# Reading an antibody interface on the fritz homolog

The starting design is an antibody Fv modelled against WD repeat-containing and planar cell polarity effector protein fritz homolog, from Euteleosteomorpha. Residues are numbered sequentially along each chain.

Target sequence: ALSGGQLGPGELLQQRLRCGQVDQALGILGAMEWSTMGTECYRALTSVTDYLLRLELDQTREAQLEAALGVFYVPPRPLSDSVVLEYRGPISKYARRFFHHLLRHQRFEKAFLLAVDIGARDLFMV

Starting design: VH: EVQLQQSGAELVKPGSSVKISCKTSGDTFTDYDMNWVKQSHGKSLEWIGNIFPEFDFTRYNQKFKGKATLTVDKSSSTAYIQLNSLTSEDSAVYYCARPLEVYSLLSGLALAYWGQGTTLTVSS VL: DIVMTQSPASLSASVGDTVTITCRASEFIIHGLTWYQQKQGGSPQLLVYAAENLADAVPSRFSGSGSGTQFSLKINRLQPEDFGTYYCQHSRSDPAAFGGGTKLEIK

A model of the two together, with the target as the first chain:
Amino acid sequence: ALSGGQLGPGELLQQRLRCGQVDQALGILGAMEWSTMGTECYRALTSVTDYLLRLELDQTREAQLEAALGVFYVPPRPLSDSVVLEYRGPISKYARRFFHHLLRHQRFEKAFLLAVDIGARDLFMV
Amino acid sequence: EVQLQQSGAELVKPGSSVKISCKTSGDTFTDYDMNWVKQSHGKSLEWIGNIFPEFDFTRYNQKFKGKATLTVDKSSSTAYIQLNSLTSEDSAVYYCARPLEVYSLLSGLALAYWGQGTTLTVSS
Amino acid sequence: DIVMTQSPASLSASVGDTVTITCRASEFIIHGLTWYQQKQGGSPQLLVYAAENLADAVPSRFSGSGSGTQFSLKINRLQPEDFGTYYCQHSRSDPAAFGGGTKLEIK
């Protein structure tokens, strides 16, 4: 993926995260193409979400998590069926971690609205 | 075809309250949140809040908490906004609007269907 | 709260012109920008959602683009019915944030 001695978008995104430049990493993520780089898009998405979920949640990090997850759940153009089938399960684990962080920080309205996106009604029983 | 019909213009005195209605036809009322938007003369649009009829769940812009109360009557497919303690600052056109898809945290808001607007004038 | 800044505030153009209206967000957004058109005396109407998708029945001479903090609405070959006020909106902000509007007037 990192051929020719220049950074690909996935490697550049990881560099931005290591420097704490989350908005720049999100910009790279939003520009990446799932149809040709599905594995790289998945790794980029989970890297950003994991990075943010390891930090104390605040309003800025909530917005950044929403933006990151939106790349998969509400893409501007539909993702192929094969991409959705392969990555929905693994990505939902990160969405569920976000849900539980929202609950822990008493962000109940956002938690409810996130559950609508991931379609997991059993989250309200936890 | 989805239509939102609002109640008529209101002329009221400062300190009073008003209730504006928005009746939905051509749609399943409980499948979508209903949004309310304020447009002051010569100014932009301000989101007031939304209500989810199926869940009795209401969200407010902090600026309008205490000023606005959103309710629904599912049997008549009608949404309401009540505005309290009216001042001249509340004079505006008020719109109800239904999104293209029900609002969720990740999907965001795109308001596809709008009522005709209700002009509220608060004067002494 | 997120601030949406539209420019220009007003614009004079002739039928047949091509115009571009911009919207700048105070915070980074990926795909969540909506455009509305409001003609004199009417309600806002959905024009573009998710930055670049045209709503039903919107002519192809309209196009939306952009990402991050900068978004644009382009109107090619202006028609008489295109004059009015255009608003952008951040679709994921809480509260929902609208731009100040761009009034497009006939020259």
């Amino acid at each position: 993926a990192l051929s020719g001695g220049q950074l690909g978008p996935g490697e550049l995104l990881q560099q931005r995260l290591r420097c704490g430049q989350v908005d720049q990493a999100l910009g790279i993520l939003g520009a990446m193409e799932w149809s040709t780089m599905g594995t790289e898009c998945y790794r980029a998405l989970t890297s950003v979400t994991d990075y943010l979920l390891r930090l104390e949640l605040d309003q800025t990090r909530e917005a950044q998590l929403e933006a990151a997850l939106g790349v998969f759940y509400v893409p501007p153009r539909p993702l192929s069926d094969s991409v959705v089938l392969e990555y929905r399960g693994p990505i939902s684990k990160y969405a569920r971690r976000f849900f539980h962080h929202l609950l822990r920080h008493q962000r109940f309205e956002k938690a409810f609205l996130l559950a609508v996106d991931i379609g997991a009604r059993d989250l309200f029983m936890v | 075809e989805v239509q939102l019909q609002q109640s008529g213009a209101e002329l009221v005195k400062p300190g009073s309250s008003v209730k504006i209605s928005c009746k939905t036809s051509g749609d399943t009322f409980t499948d979508y949140d209903m949004n309310w938007v304020k447009q002051s003369h010569g100014k932009s649009l301000e989101w007031i809040g939304n209500i989810f009829p199926e869940f009795d769940f209401t969200r407010y812009n902090q600026k309008f908490k205490g000023k606005a109360t959103l309710t629904v009557d599912k049997s008549s497919s009608t949404a309401y906004i009540q505005l309290n303690s009216l001042t001249s600052e509340d004079s505006a056109v008020y719109y109800c609007a239904r999104p293209l898809e029900v609002y969720s945290l990740l999907s965001g808001l795109a308001l596809a269907y709008w009522g005709q607007g209700t002009t509220l004038t608060v004067s002494s | 709260d997120i601030v949406m800044t539209q420019s220009p505030a007003s614009l004079s153009a002739s039928v047949g012109d091509t115009v571009t209206i911009t919207c700048r967000a105070s915070e980074f957004i990926i795909h969540g920008l909506t455009w509305y058109q409001q003609k004199q005396g009417g309600s806002p109407q959905l024009l573009v959602y998710a930055a670049e998708n045209l709503a039903d029945a919107v002519p192809s001479r309209f196009s939306g683009s952009g990402s991050g903090t900068q978004f644009s609405l382009k109107i090619n070959r202006l028609q008489p019915e295109d004059f009015g006020t255009y608003y952008c909106q951040h679709s994921r902000s809480d509260p929902a944030a609208f731009g100040g509007g761009t009034k497009l007037e006939i020259k």

The Fv sits on a mostly helical surface. In CDR-H3, VH L105 and L106 reach between target E66 and the helix carrying L113, L114 and D117. CDR-H2 aromatics cover target E109, F112 and L113. CDR-L1 lies along target D23, L26, G27, A67 and P76, while CDR-L2 meets the target's P76–R77 loop.

All structures and outcomes here come from computational prediction, not from experiment. Each mutant is built on and compared with the current lead, initially the starting design.

## The VL loops and CDR-H3

Problem: How does VL I30→L/N53→F, in CDR-L1 and CDR-L2, affect binding?

Solution: Predicted affinity decreases sharply. VL I30 rests against target L26 and A67, and VL N53 hydrogen-bonds to the backbone of target P76. Phenylalanine cannot make that side-chain bond, a possible cause, but the mutant has no reliable pose and the two effects cannot be separated.

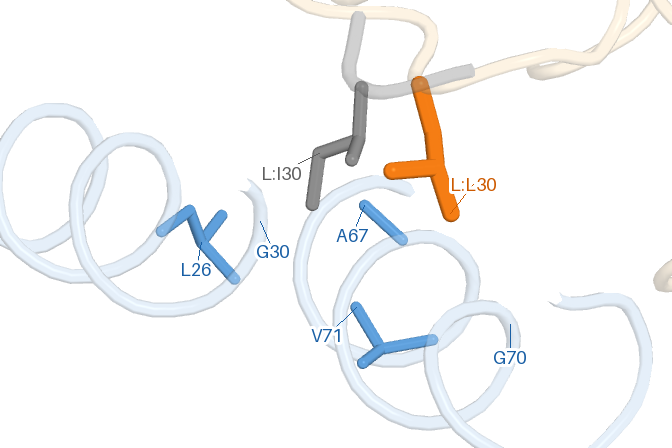
VL I30→L near target L26 and A67, with the old side chain gray, the new one orange and target residues blue. Here and below, any dashes link polar atoms that lie close in one sampled model; the text goes by what most predictions agree on, which may be fewer bonds.

Problem: What follows from VH Y103→D in CDR-H3?

Solution: It is predicted to be strongly deleterious. The tyrosine lies against target L113, and the aspartate mutant cannot be placed with confidence. A short, charged side chain probably suits this hydrophobic neighbor poorly.

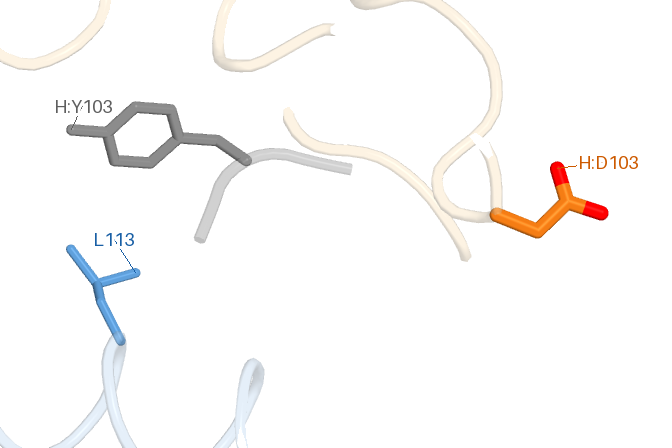
VH Y103→D beside target L113, overlaid on the earlier pose.

Problem: How does VH G108→Y/VL E52→S/VL R92→Y, spanning CDR-H3, CDR-L2 and CDR-L3, fare?

Solution: The combination is predicted to impair binding severely. Originally VH G108 has no stable contact, VL E52 forms a salt bridge with target R77, and VL R92 grazes target E66. Losing the bridge or crowding CDR-H3 could matter, but no dependable pose emerges and no single mutation can be blamed.

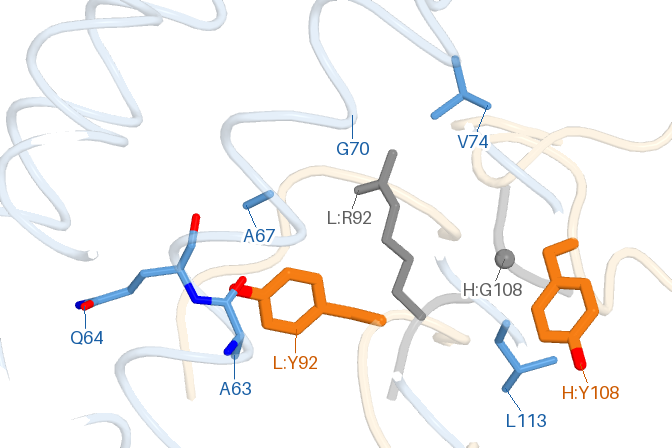
VL R92→Y and VH G108→Y near target A63, A67 and V74, overlaid on the earlier pose.

## CDR-H2 and the VL contact patch

Problem: What does VH F52→Y do in CDR-H2?

Solution: Predicted affinity increases, and this mutant becomes the current lead. The ring trades target L113 for F112. VH E54 gains a salt bridge with target R121, VH F55 reaches target F124, and VH V102 meets target V116. Meanwhile VH Y103 leaves target L113 and VL F28 leaves target D23. The benefit may come from this redistribution, since no hydrogen bond appears for the added hydroxyl.

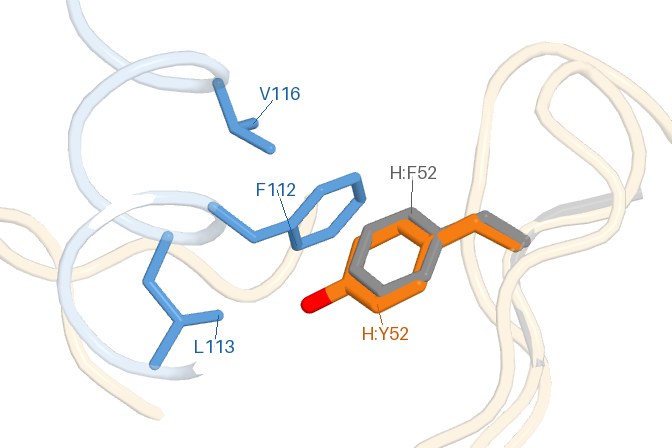
VH F52→Y near target F112, L113 and V116, with the old binder overlaid on the new pose.

Problem: What is the effect of VH S107→G/VL I30→L/VL R92→Y, in CDR-H3, CDR-L1 and CDR-L3?

Solution: Together they are predicted to improve binding, and all three enter the current lead. VL Y92 packs against target A63 and A67, where arginine only brushed A63. VL L30 exchanges isoleucine's packing on target A67 for several light touches, and VH G107 remains peripheral.

The pose shifts: VL F28 settles on target D23, L26 and G27, while the recent CDR-H2 contacts with target F112, R121 and F124 disappear. Better VL packing may explain the gain, though no mutation is isolated. Both VL mutations appeared in deleterious combinations earlier, so a group's outcome need not apply to each member.

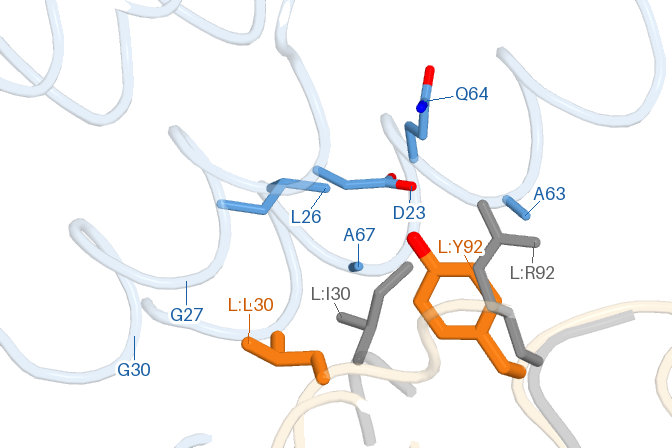
VL R92→Y and I30→L near target L26, A63 and A67, with the old binder overlaid on the new pose.

Problem: How does VL H31→Y/G32→Y in CDR-L1 compare?

Solution: The pair is predicted to be beneficial and joins the current lead. VL Y31 keeps histidine's contact with target P76, and VL Y32 reaches target A67, where glycine made no lasting contact. Covering that small nonpolar residue plausibly helps, although either tyrosine could contribute.

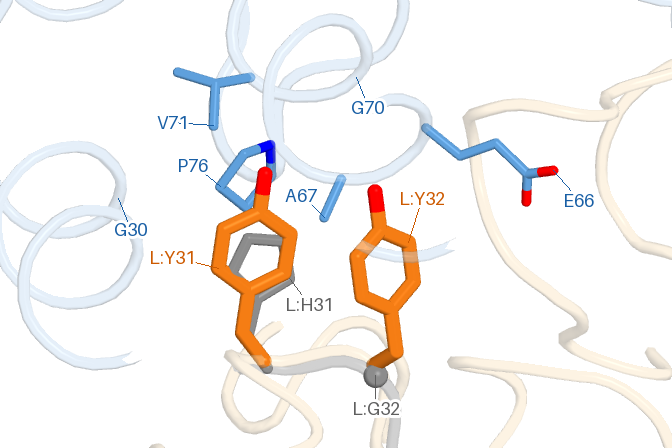
VL H31→Y and G32→Y near target A67 and P76.

Problem: What happens with VH Y52→H in CDR-H2?

Solution: It is predicted to be neutral, so the lead stands. Tyrosine by now rests on target L113, which the smaller histidine only skims. New contacts from VH F55 to target V116 and from VH E101 and Y103 to target V74 may offset losses at target L69 and G27.

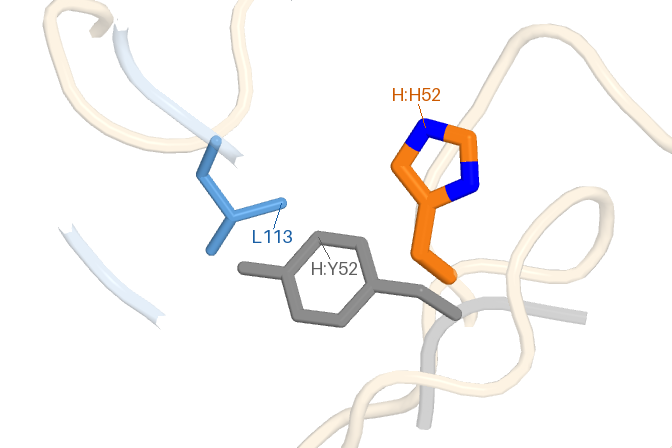
VH Y52→H beside target L113.

Problem: What about the reversion VH Y52→F?

Solution: Predicted affinity is essentially unchanged, and tyrosine stays. Both rings pack against target L113. The earlier advantage of tyrosine therefore seems to depend on the surrounding sequence and pose.

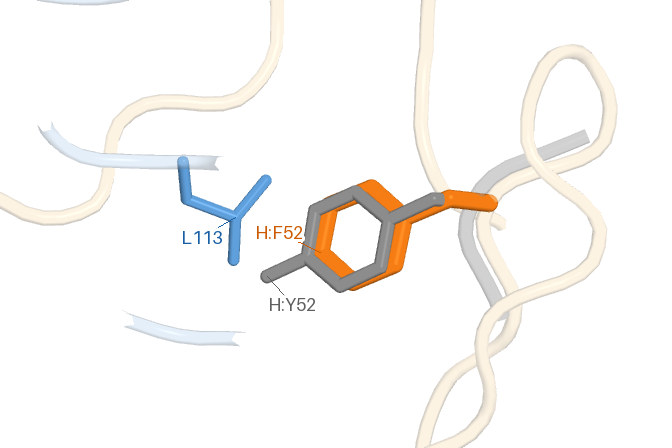
VH Y52→F beside target L113.

## The CDR-H3 tip and the neighboring VL loops

Problem: How does VH L105→N, at the tip of CDR-H3, affect binding?

Solution: The change is predicted to be neutral and is not kept. Leucine packs against target E66, K110, L113 and L114. Asparagine instead hydrogen-bonds to E66 and K110, retaining the L113 contact and the backbone bond to target D117. Polar bonds may compensate for lost packing, even as VH R59 nears the like-charged target K110.

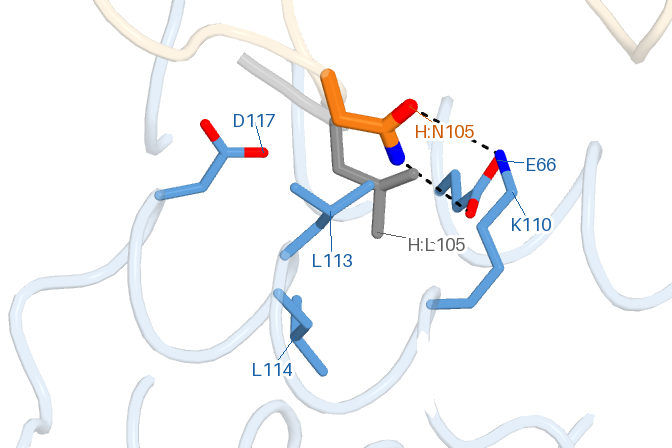
VH L105→N among target E66, K110, L113 and D117.

Problem: What does VL Y92→I do in CDR-L3?

Solution: Predicted affinity decreases. Tyrosine lies against target A63, whereas isoleucine makes only glancing contact with target A63 and E66. The shorter, branched side chain probably lacks the necessary reach.

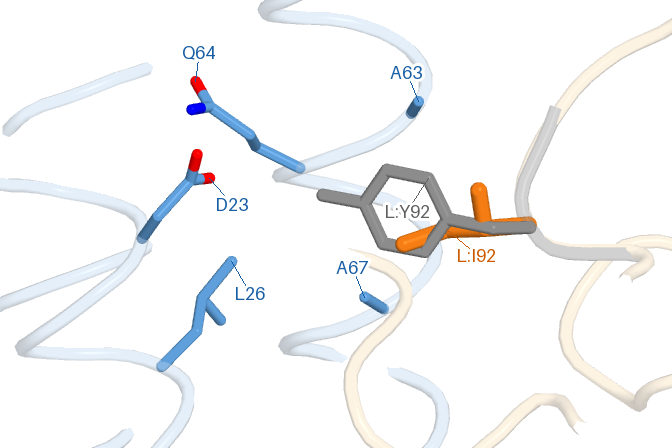
VL Y92→I near target A63 and A67.

Problem: How does VH L106→N/VL F28→R, in CDR-H3 and CDR-L1, fare?

Solution: It is predicted to be highly deleterious. VH L106 packs against target E66, L69, Y73, L114 and D117, and its backbone bonds to D117. VL F28 covers target D23, L26 and G27. The mutant adopts a different pose, with asparagine just brushing target A63 and arginine finding no steady partner. Either lost hydrophobic contact could be responsible.

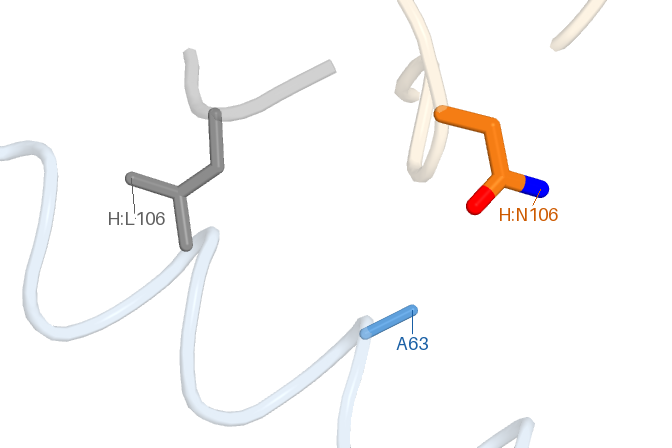
VH L106→N near target A63, with the old binder overlaid on the new pose.

Problem: What follows from VH L106→S/VL Y31→M in the same two loops?

Solution: Predicted affinity falls steeply. Methionine preserves the contact with target P76, but serine only grazes target E66, V74 and D117, losing leucine's packing and backbone bond. VH R59 also approaches target K110. The loss of VH L106 is the likelier cause, though it is not tested alone.

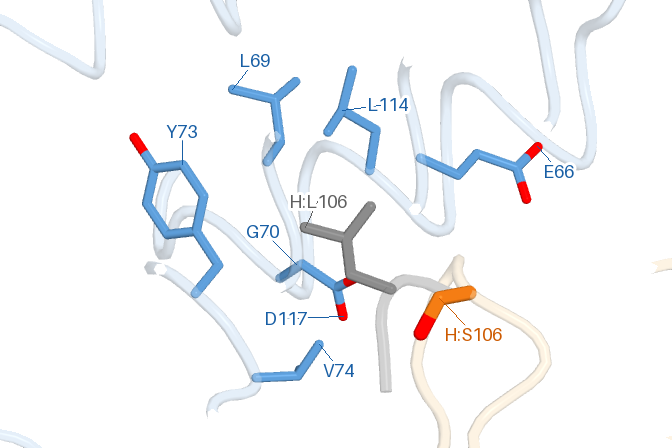
VH L106→S near target E66, L69, Y73 and D117.

Problem: What is the effect of VL Y32→D/Y92→F, in CDR-L1 and CDR-L3?

Solution: The pair is predicted to impair binding greatly. The two tyrosines cover target A67 and A63, respectively, and the mutant has no trustworthy pose. Aspartate may be unwelcome beside nonpolar target A67 and acidic E66, but a role for the missing VL Y92 hydroxyl cannot be excluded.

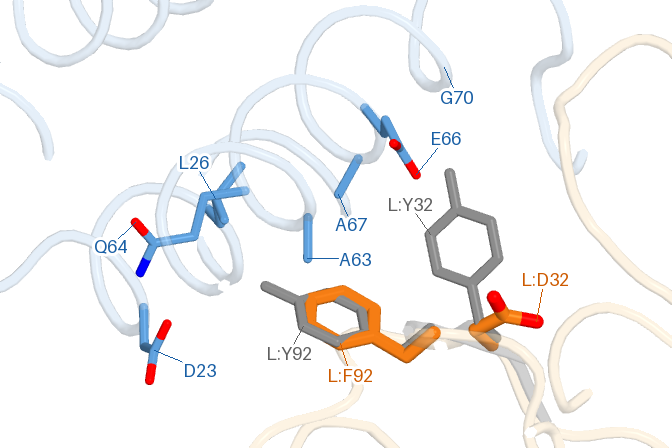
VL Y32→D and Y92→F near target A63, E66 and A67, overlaid on the earlier pose.

Problem: How does VL Y32→M in CDR-L1 compare?

Solution: Predicted affinity holds about level, leaving the lead in place. Methionine touches target A67 more lightly than tyrosine. VH F55 and Y103 gain contacts with target V116 and D117, respectively, while VH R59 nears target K110. A ring appears dispensable here.

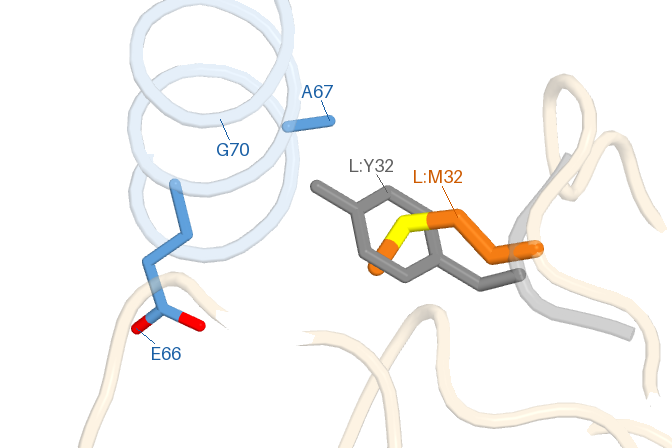
VL Y32→M near target E66 and A67.

Problem: What happens with VH L105→Y in CDR-H3?

Solution: This mutation is predicted to be neutral and is not adopted. Tyrosine keeps leucine's contacts and adds a hydrogen bond to target E66, while VH F55 reaches target V116. The extra contacts bring no clear advantage.

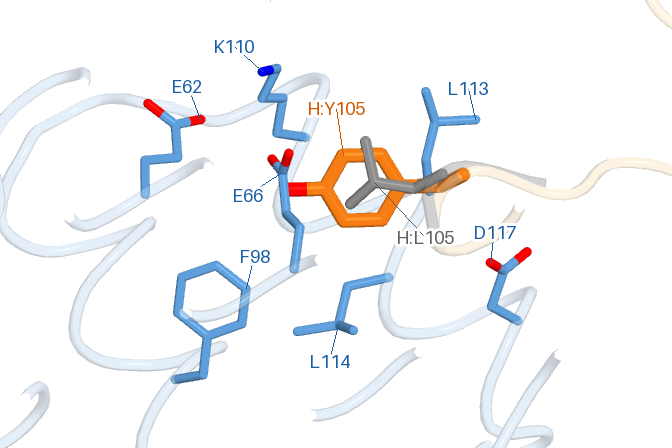
VH L105→Y among target E66, K110, L113 and L114.

## What the target wants from a binder

The best design carries VH F52→Y/S107→G and VL I30→L/H31→Y/G32→Y/R92→Y. Its interface is modelled confidently, and its predicted affinity is far above that of the starting design.

Final design: VH: EVQLQQSGAELVKPGSSVKISCKTSGDTFTDYDMNWVKQSHGKSLEWIGNIYPEFDFTRYNQKFKGKATLTVDKSSSTAYIQLNSLTSEDSAVYYCARPLEVYSLLGGLALAYWGQGTTLTVSS VL: DIVMTQSPASLSASVGDTVTITCRASEFILYYLTWYQQKQGGSPQLLVYAAENLADAVPSRFSGSGSGTQFSLKINRLQPEDFGTYYCQHSYSDPAAFGGGTKLEIK

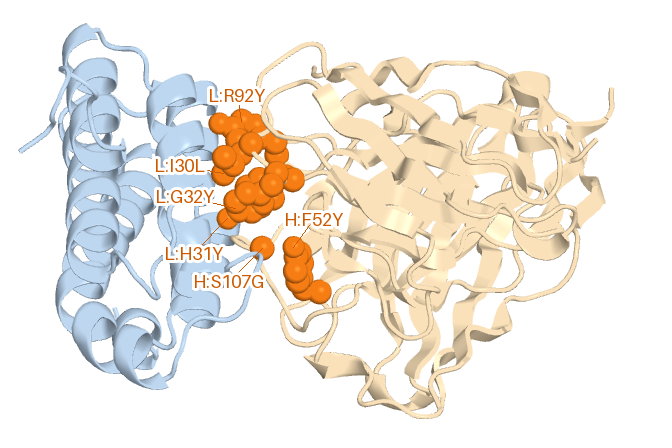
The final complex, with the target pale blue, the binder pale orange and side chains that differ from the start as orange spheres.

The predictions favor a CDR-H3 tip with leucine at VH 106, set against target L69, Y73 and L114, and backbone bonds from VH 105 and 106 to target D117. VH 105 accepts leucine, asparagine or tyrosine. Aromatics cover the target's E109–V116 stretch, with VH 52 tolerating tyrosine, phenylalanine or histidine.

On VL, they favor tyrosine over isoleucine at 92, facing target A63, and a sizeable uncharged residue at 32, facing target A67. The best design also retains VL F28 near target L26, VL Y31 on target P76, and the polar links from VL E52 and N53 to the target's P76–R77 loop, although none is tested alone.

The clearest changes to avoid are aspartate at VH 103, seen in the starting background, and isoleucine at VL 92. Small polar residues at VH 106, charges at VL 28 or 32, and loss of the CDR-L2 polar links also look risky, on evidence from combined mutations only.